Substitutions in a nanobody modelled against the RecR Toprim domain

The starting design was a nanobody (VHH) that lay with its CDR3 along a strand of the target, the Toprim domain of recombination protein RecR from Hydrogenovibrio crunogenus. All structures and effects on binding were computed, not measured. Numbering is sequential along each chain and follows no antibody scheme.

Target sequence: DQLCIVETPTDVVAIEQSGIYKGQYFVLMGHLSPIDGIGPDELGLPILRDRLAQGEIQELILATNPTVEGEATAHYIQQMAIEFNISVTRLAQGIP

Starting design: EVQLVESGGGVVQPGGSLRLSCAASGFPLSDADNYWYRQAAGIERELIASISIGGKTKYVDSVKGRFTISRDNSENTMYLQMNSLRAEDTGLYYCASLLSVRVRGRRVDYAYWGQGTLVTVSS

Backbone model:
Amino acid sequence: DQLCIVETPTDVVAIEQSGIYKGQYFVLMGHLSPIDGIGPDELGLPILRDRLAQGEIQELILATNPTVEGEATAHYIQQMAIEFNISVTRLAQGIP
Amino acid sequence: EVQLVESGGGVVQPGGSLRLSCAASGFPLSDADNYWYRQAAGIERELIASISIGGKTKYVDSVKGRFTISRDNSENTMYLQMNSLRAEDTGLYYCASLLSVRVRGRRVDYAYWGQGTLVTVSS
């Protein structure tokens, strides 16, 4: 199964409009932000890690925003996913 | 607004008991998988107990037989009963929920997280 990681519910709508992606979503409801005091725990990433540990997901698609915060969030999640041997793809461009 | 609020933490002697509560607002806990995590200083948060939408419970080995997770859907609150507490149980305890919905046939998960309640086990 595929799991797409996005920052907001609006991102789900945008990706669905493309009609290409047929997998599941995990909505972070934010991004890593040292300035706002939002670290991995505050963003809920341990829940995502436990979801990945279940072994259902073979491909993780990182669709956080192309911002400093979105790239930092994607990088952290990619490092977390290494221990589960999951194929990780980072979307380099936004989807209208 | 979605909110999870933990309570019930405190100082307790080894061998003692505590009952933690996690009150949810903004969504029904019955529609989510629910979790308790704990975090000792300098360590990543550790999943210790879960209760699924269907009521199935799971525990890590270090707490099996000592901790019991439960959920009261009428109060929209979940609980962690902690018995036979040990010094290594000291830490911040967080509740969390994974709310799963269908959006145009696709599963969409939302992760919500509480602020934590401190449990200290010391003589």

Binder residues Arg107 and Asp109 paired, backbone to backbone, with the target strand at Tyr25 and Val27. Salt bridges joined binder Arg106 to target Glu16 and binder Asp109 to target Arg51. Alongside the strand, the binder's Tyr37, Ala96, Leu98, Ala111 and Trp113 covered a hydrophobic patch formed by target Phe26, Pro46 and Ile47. Each step was compared with the baseline, the best design up to that point.

Step 1, p.Tyr110Phe in CDR3, left predicted affinity about the same and was not kept. Without its hydroxyl, the ring still lay against target Val27 but touched Pro9 in place of Met29, trading one nonpolar contact for another.

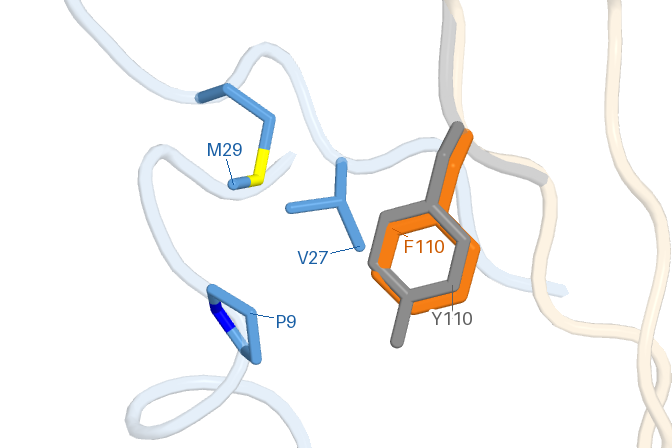
Binder p.Tyr110Phe, with the old side chain gray, the new one orange, and target Pro9, Val27 and Met29 blue. In every panel, a dashed line is a polar contact in that particular model; a bond that most other predictions lack is treated as absent in the text.

In step 2, p.Gly54Ser + p.Asp109Glu + p.Tyr110Phe gave higher predicted affinity and became the baseline. The longer Glu109 preserved the backbone pairing and salt bridge while also resting against target Arg51, and Phe110 reached target Pro9, Val27 and Met29. Position 54, in CDR2, had no consistent contact before or after. Since Phe110 alone had been neutral, the added packing at 109 may have helped, but its effect was not isolated.

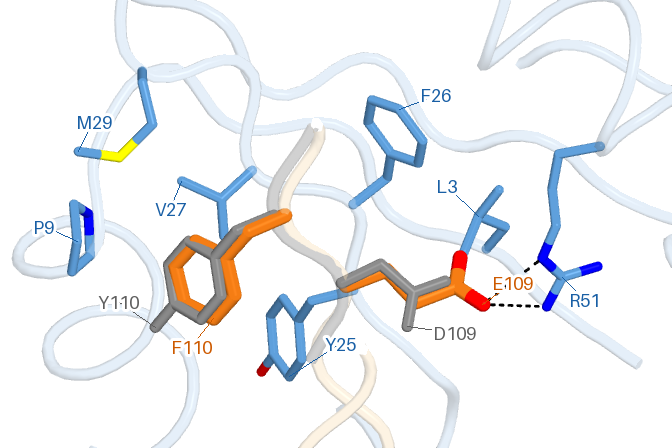
Binder p.Asp109Glu + p.Tyr110Phe with target Pro9, Phe26, Val27, Met29 and Arg51.

Step 3 introduced p.Leu98Val in CDR3, and predicted affinity was lower. Leucine had spanned target Phe26 and Ile47, whereas the shorter valine reached only Ile47, probably leaving the hydrophobic patch less well covered. Leucine was retained.

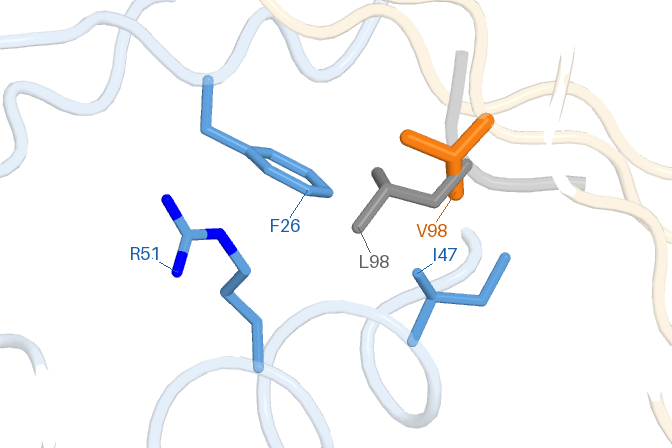
Binder p.Leu98Val with target Phe26, Ile47 and Arg51.

With p.Arg106Trp in step 4, the design was far less likely to bind, by the model, and was discarded. This CDR3 arginine had lain against target Glu16, Lys22 and Tyr25, pairing its charge with Glu16. The variant could not be placed reliably on the target, so no new contacts were available to show whether lost charge or added bulk mattered.

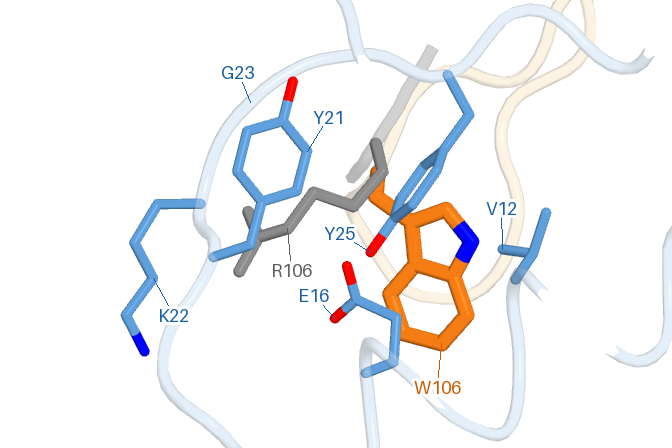
Binder p.Arg106Trp with target Glu16, Lys22 and Tyr25.

Step 5, p.Val108His in CDR3, gave much lower predicted affinity, and the baseline stood. Valine had nestled against target Val12 and Tyr25; with histidine, the model found no dependable arrangement of the complex. A larger, polar ring may have been a poor fit for this nonpolar site.

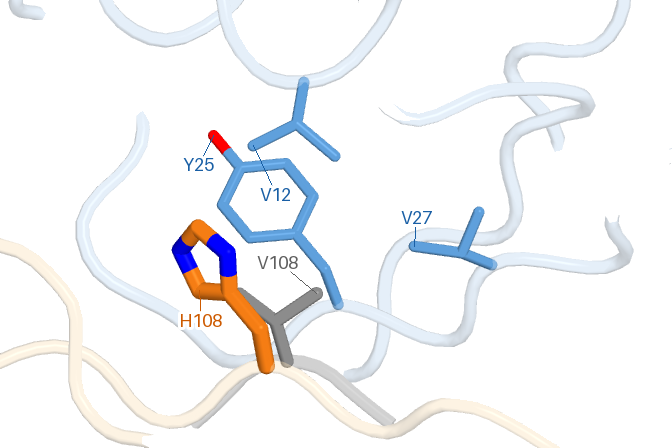
Binder p.Val108His with target Val12, Tyr25 and Val27.

Step 6 combined p.Asp33Ile + p.Glu109Asn + p.Phe110Tyr, which lowered predicted affinity and was not adopted. Asn109 kept the strand pairing and added hydrogen bonds to target Gln24 and the Tyr25 backbone, but lost both packing and charge pairing with Arg51. Tyr110 gave up target Pro9, and position 33 in CDR1 had no lasting contact in either form. The extra hydrogen bonds apparently did not offset the losses, although no single substitution could be blamed.

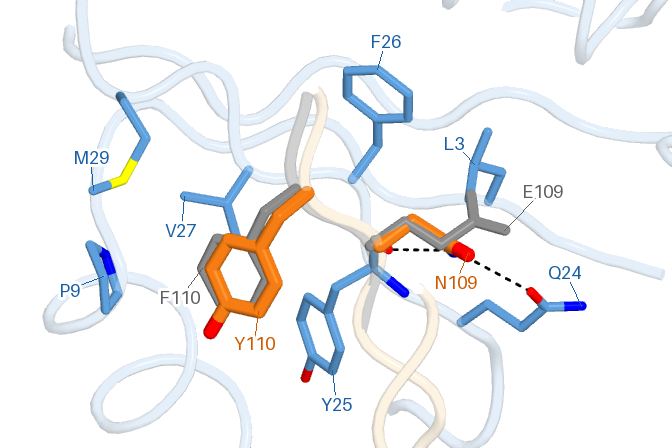
Binder p.Glu109Asn + p.Phe110Tyr with target Pro9, Gln24, Tyr25, Val27 and Met29.

In step 7, p.Glu109Leu raised predicted affinity and was carried forward. Leucine kept the backbone hydrogen bonds and the contact with target Phe26 while giving up Arg51 altogether, so the salt bridge was dispensable. No new contact explained the gain. Possibly a nonpolar side chain cost less to bury beside the target's aromatic ring than a carboxylate, which must shed bound water.

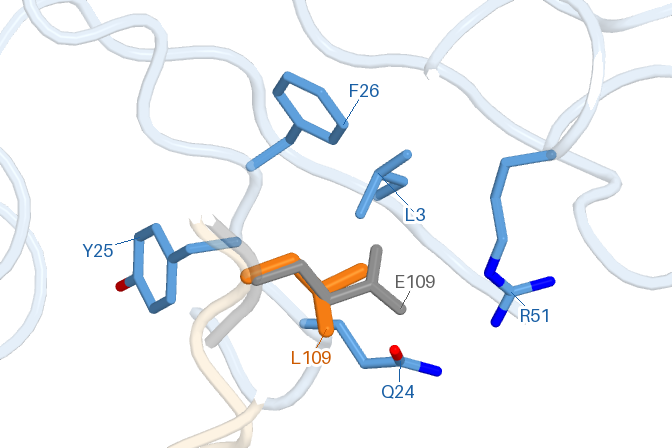
Binder p.Glu109Leu with target Leu3, Phe26 and Arg51.

Step 8 made the substitution p.Arg106Thr, with essentially no change in predicted affinity. Threonine replaced the salt bridge to target Glu16 with a hydrogen bond, still touched Tyr25, and removed a positive charge from beside Lys22. These effects may have cancelled out. The baseline kept arginine.

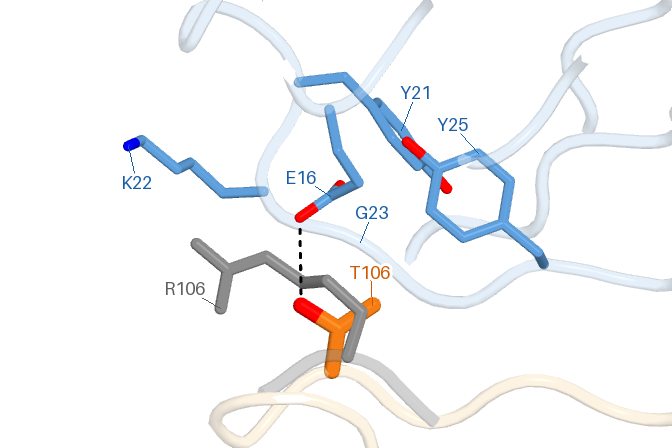
Binder p.Arg106Thr with target Glu16, Lys22 and Tyr25.

After p.Ala32Ser + p.Val103Tyr + p.Leu109Glu in step 9, the design was about as likely to bind as the baseline, by the model, and did not replace it. In CDR3, Tyr103 reached target Val12, Val13 and Glu16, where valine had made no regular contact. Glu109 regained target Arg51 but lost Phe26, and position 32 in CDR1 stayed out of the interface. Given step 7, a benefit from the tyrosine may have masked a cost from the glutamate, but the tyrosine was not tested alone.

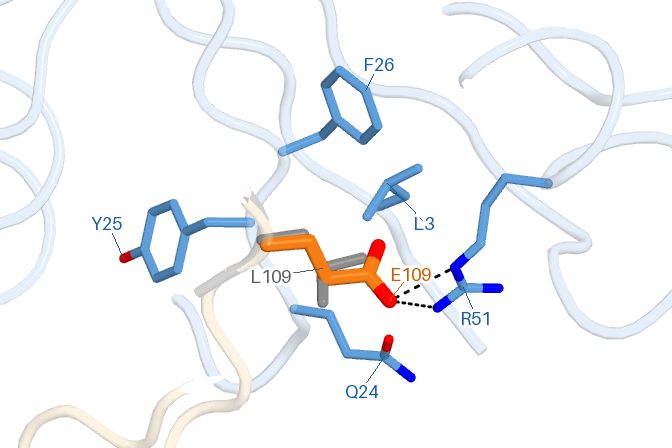
Binder p.Leu109Glu with target Tyr25, Phe26 and Arg51.

Step 10, p.Ala111Trp in CDR3, produced higher predicted affinity and set a new baseline. Alanine had touched only target Phe26 and Ile47. Tryptophan kept both, extended to Leu28, Glu42, Leu43 and Gly44, and made hydrogen bonds to the target backbone at Val27, Leu28 and Leu43. The broad indole ring appeared to fill space between the strand and the neighbouring helical segment that a methyl group could not reach.

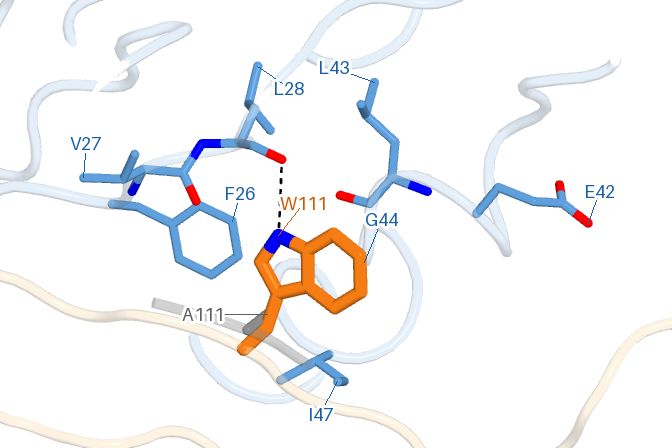
Binder p.Ala111Trp with target Phe26, Leu28, Glu42, Leu43, Gly44 and Ile47.

Step 11 applied p.Arg106Trp to this baseline, and predicted affinity hardly moved, so arginine stayed. Tryptophan lay against target Val13 and Glu16 and hydrogen-bonded to the latter, in place of the salt bridge and the contacts with Lys22 and Tyr25. The contrast with step 4 suggested that binder Leu109 and Trp111, both acquired since, had made the modelled interface more tolerant. The effect of a substitution thus depended on its background.

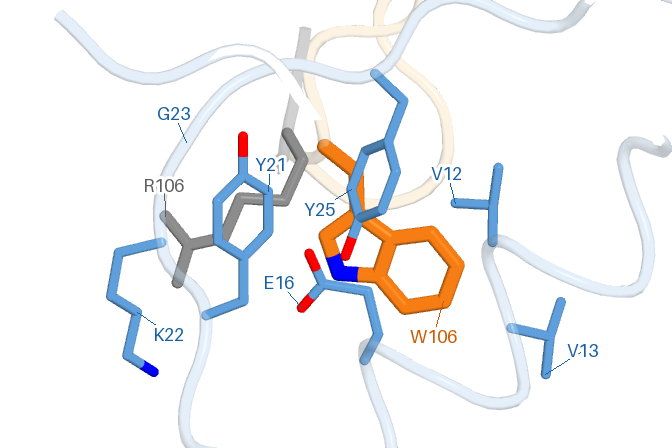
Binder p.Arg106Trp with target Val13, Glu16, Lys22 and Tyr25.

For p.Ile53Lys + p.Leu109Asp + p.Trp111Pro, step 12, predicted affinity was lower, and none was kept. Pro111 touched only target Phe26 and Ile47, losing the wider packing and hydrogen bonds of tryptophan. Asp109 restored the salt bridge to target Arg51, while position 53 in CDR2 remained outside the interface. In the framework, binder Arg45 lost a salt bridge to target Asp41, and binder Tyr37 a hydrogen bond to the backbone of target Pro46. A few contacts formed elsewhere, but removing two previously favorable side chains plausibly outweighed them.

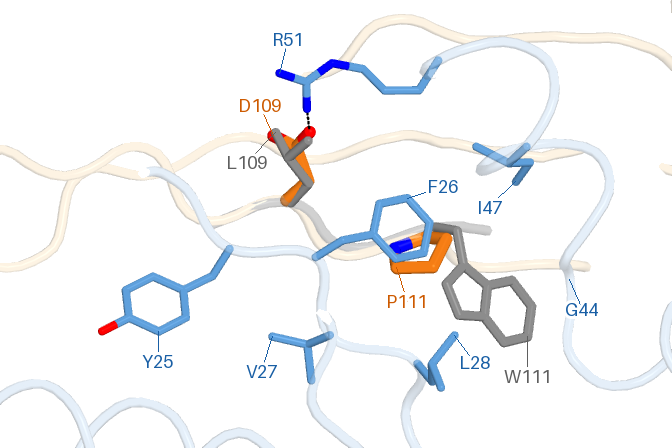
Binder p.Leu109Asp + p.Trp111Pro with target Phe26, Leu28, Ile47 and Arg51.

In step 13, p.Leu109Glu alone made the design less likely to bind, by the model, and leucine was retained. Glutamate kept the strand pairing and target Phe26 and recovered the packing and salt bridge with Arg51, while binder Trp111 lost touch with target Glu42. In agreement with step 7, an added charge pair did not translate into higher predicted affinity.

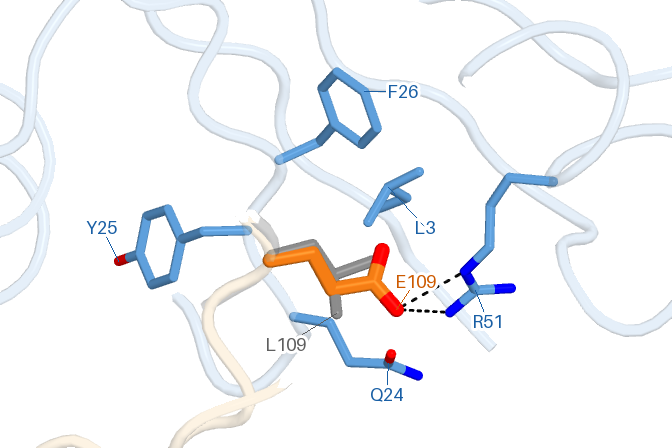
Binder p.Leu109Glu with target Leu3, Phe26 and Arg51.

Step 14 introduced p.Asp33Pro + p.Arg104Asn + p.Tyr112Ser; predicted affinity was far lower, and the set was dropped. Beforehand, binder Asp33 had only grazed target Gln54, binder Tyr112 had only brushed target Ile47, and Arg104 in CDR3 had had no stable partner. The variant yielded no trustworthy binding geometry, which such marginal contacts did not explain. The rigid proline or the loss of an aromatic ring might have altered the shape of the binder's loops.

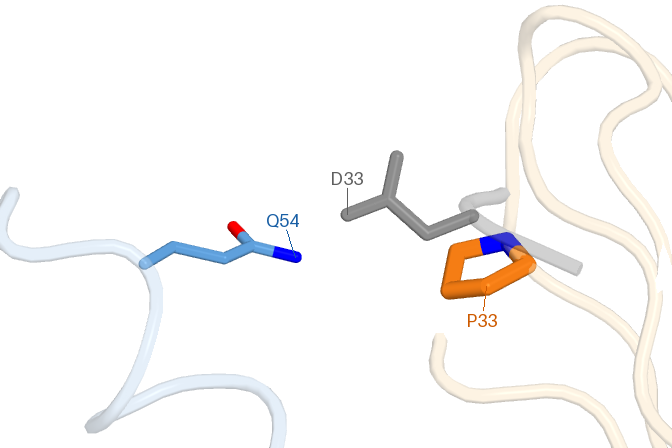
Binder p.Asp33Pro with target Gln54.

The CDR3 combination p.Ala96Trp + p.Arg106Tyr + p.Arg107Lys, step 15, was much less likely to bind, by the model, and was also dropped. Ala96 had sat against target Ile47, Arg106 had paired with target Glu16, and Arg107 had lain on target Gln24 while bonding to the Tyr25 backbone. No reliable complex emerged for comparison. Crowding at 96 was a reasonable suspect, since this baseline had tolerated an aromatic residue at 106 and lysine preserved the charge at 107, but the three effects were not separated.

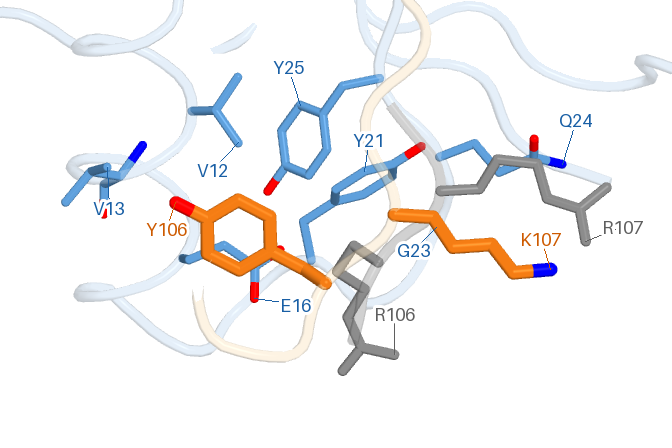
Binder p.Arg106Tyr + p.Arg107Lys with target Glu16, Gln24 and Tyr25.

Step 16, p.Tyr112Lys in CDR3, resulted in lower predicted affinity and was not kept. Both side chains made only glancing contact with target Ile47, so the interface offered no clear explanation. Tyrosine may instead have supported the conformation of the binder between Trp111 and Trp113.

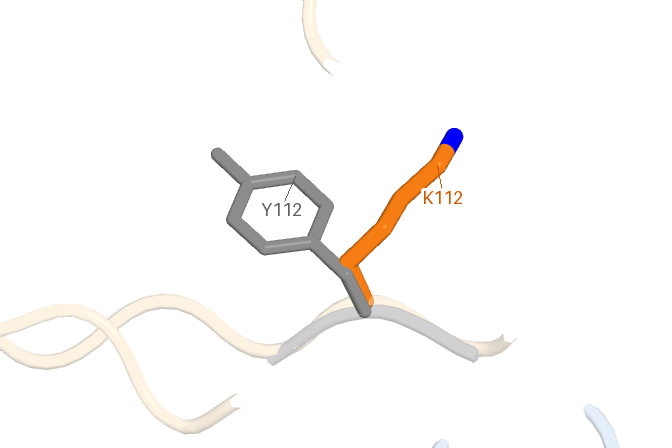
Binder p.Tyr112Lys, with no target residue near enough to be drawn.

In step 17, p.Ala96Leu + p.Arg104Lys + p.Leu109Trp gave far lower predicted affinity, leaving the baseline in place. Leu96 still touched target Ile47, and position 104 remained without a regular partner. Trp109 kept the strand pairing and target Phe26, adding contact with Arg51 and a hydrogen bond to Gln24. However, binder Tyr37 lost its contact with target Ile47 and its bond to the Pro46 backbone. Target Asp41 exchanged its salt bridge with binder Arg45 for a backbone hydrogen bond and came close to the like-charged binder Glu44. Extra bulk at 96, 109 or both may have displaced the framework.

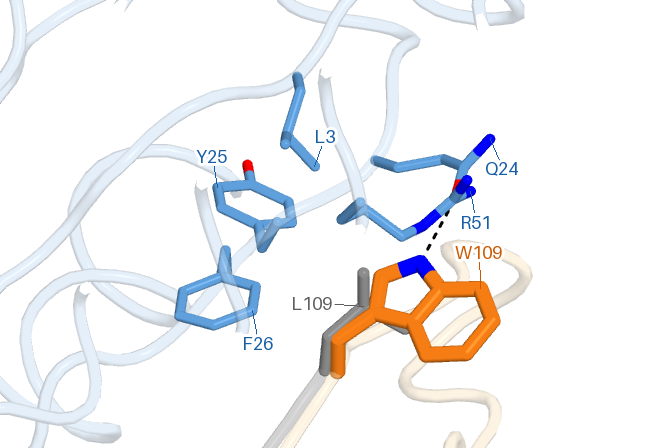
Binder p.Leu109Trp with target Gln24, Phe26 and Arg51.

The best design overall was that of step 10, which carried p.Gly54Ser + p.Asp109Leu + p.Tyr110Phe + p.Ala111Trp relative to the start. Its predicted affinity was far higher than that of the starting design, and its interface was modelled with confidence.

Final design: EVQLVESGGGVVQPGGSLRLSCAASGFPLSDADNYWYRQAAGIERELIASISISGKTKYVDSVKGRFTISRDNSENTMYLQMNSLRAEDTGLYYCASLLSVRVRGRRVLFWYWGQGTLVTVSS

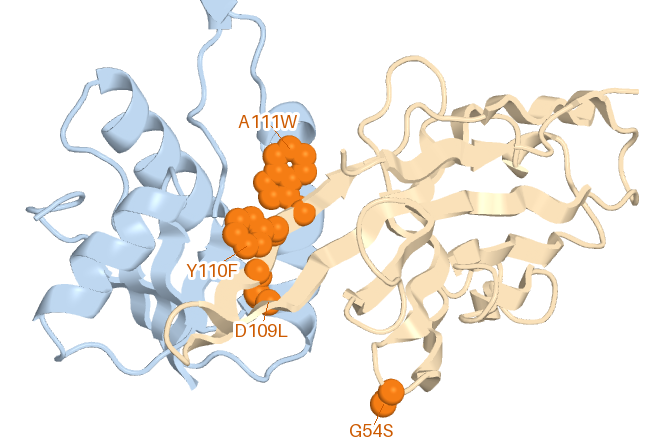
The whole final complex, with the target pale blue, the binder pale orange and the side chains that differ from the start as orange spheres.

Taken together, the predictions favored a binder that paired its backbone at 107 and 109 with target Tyr25 and Val27 and surrounded that pairing with well-fitted nonpolar side chains. The clearest preferences were for tryptophan at 111, reaching between the target's strand and helix, and for leucine over glutamate at 109, beside target Phe26. Leucine was preferred to valine at 98, spanning target Phe26 and Ile47, and valine to histidine at 108, against target Val12 and Tyr25. Binder position 110 accepted phenylalanine or tyrosine. In the later baselines, position 106 accepted threonine or tryptophan in place of arginine, each keeping a polar bond to target Glu16. The binder's framework residues Tyr37, Arg45, Leu47 and Trp113 completed the interface along target Asp41, Pro46, Ile47 and Asp50.

The predictions argued against shortening binder Leu98, putting a polar ring at 108, trading Leu109 for a salt bridge, or replacing Tyr112 merely because it made little contact. Less certainly, since the evidence came only from combined substitutions, they favored keeping position 96 small and avoiding proline at 33 and 111.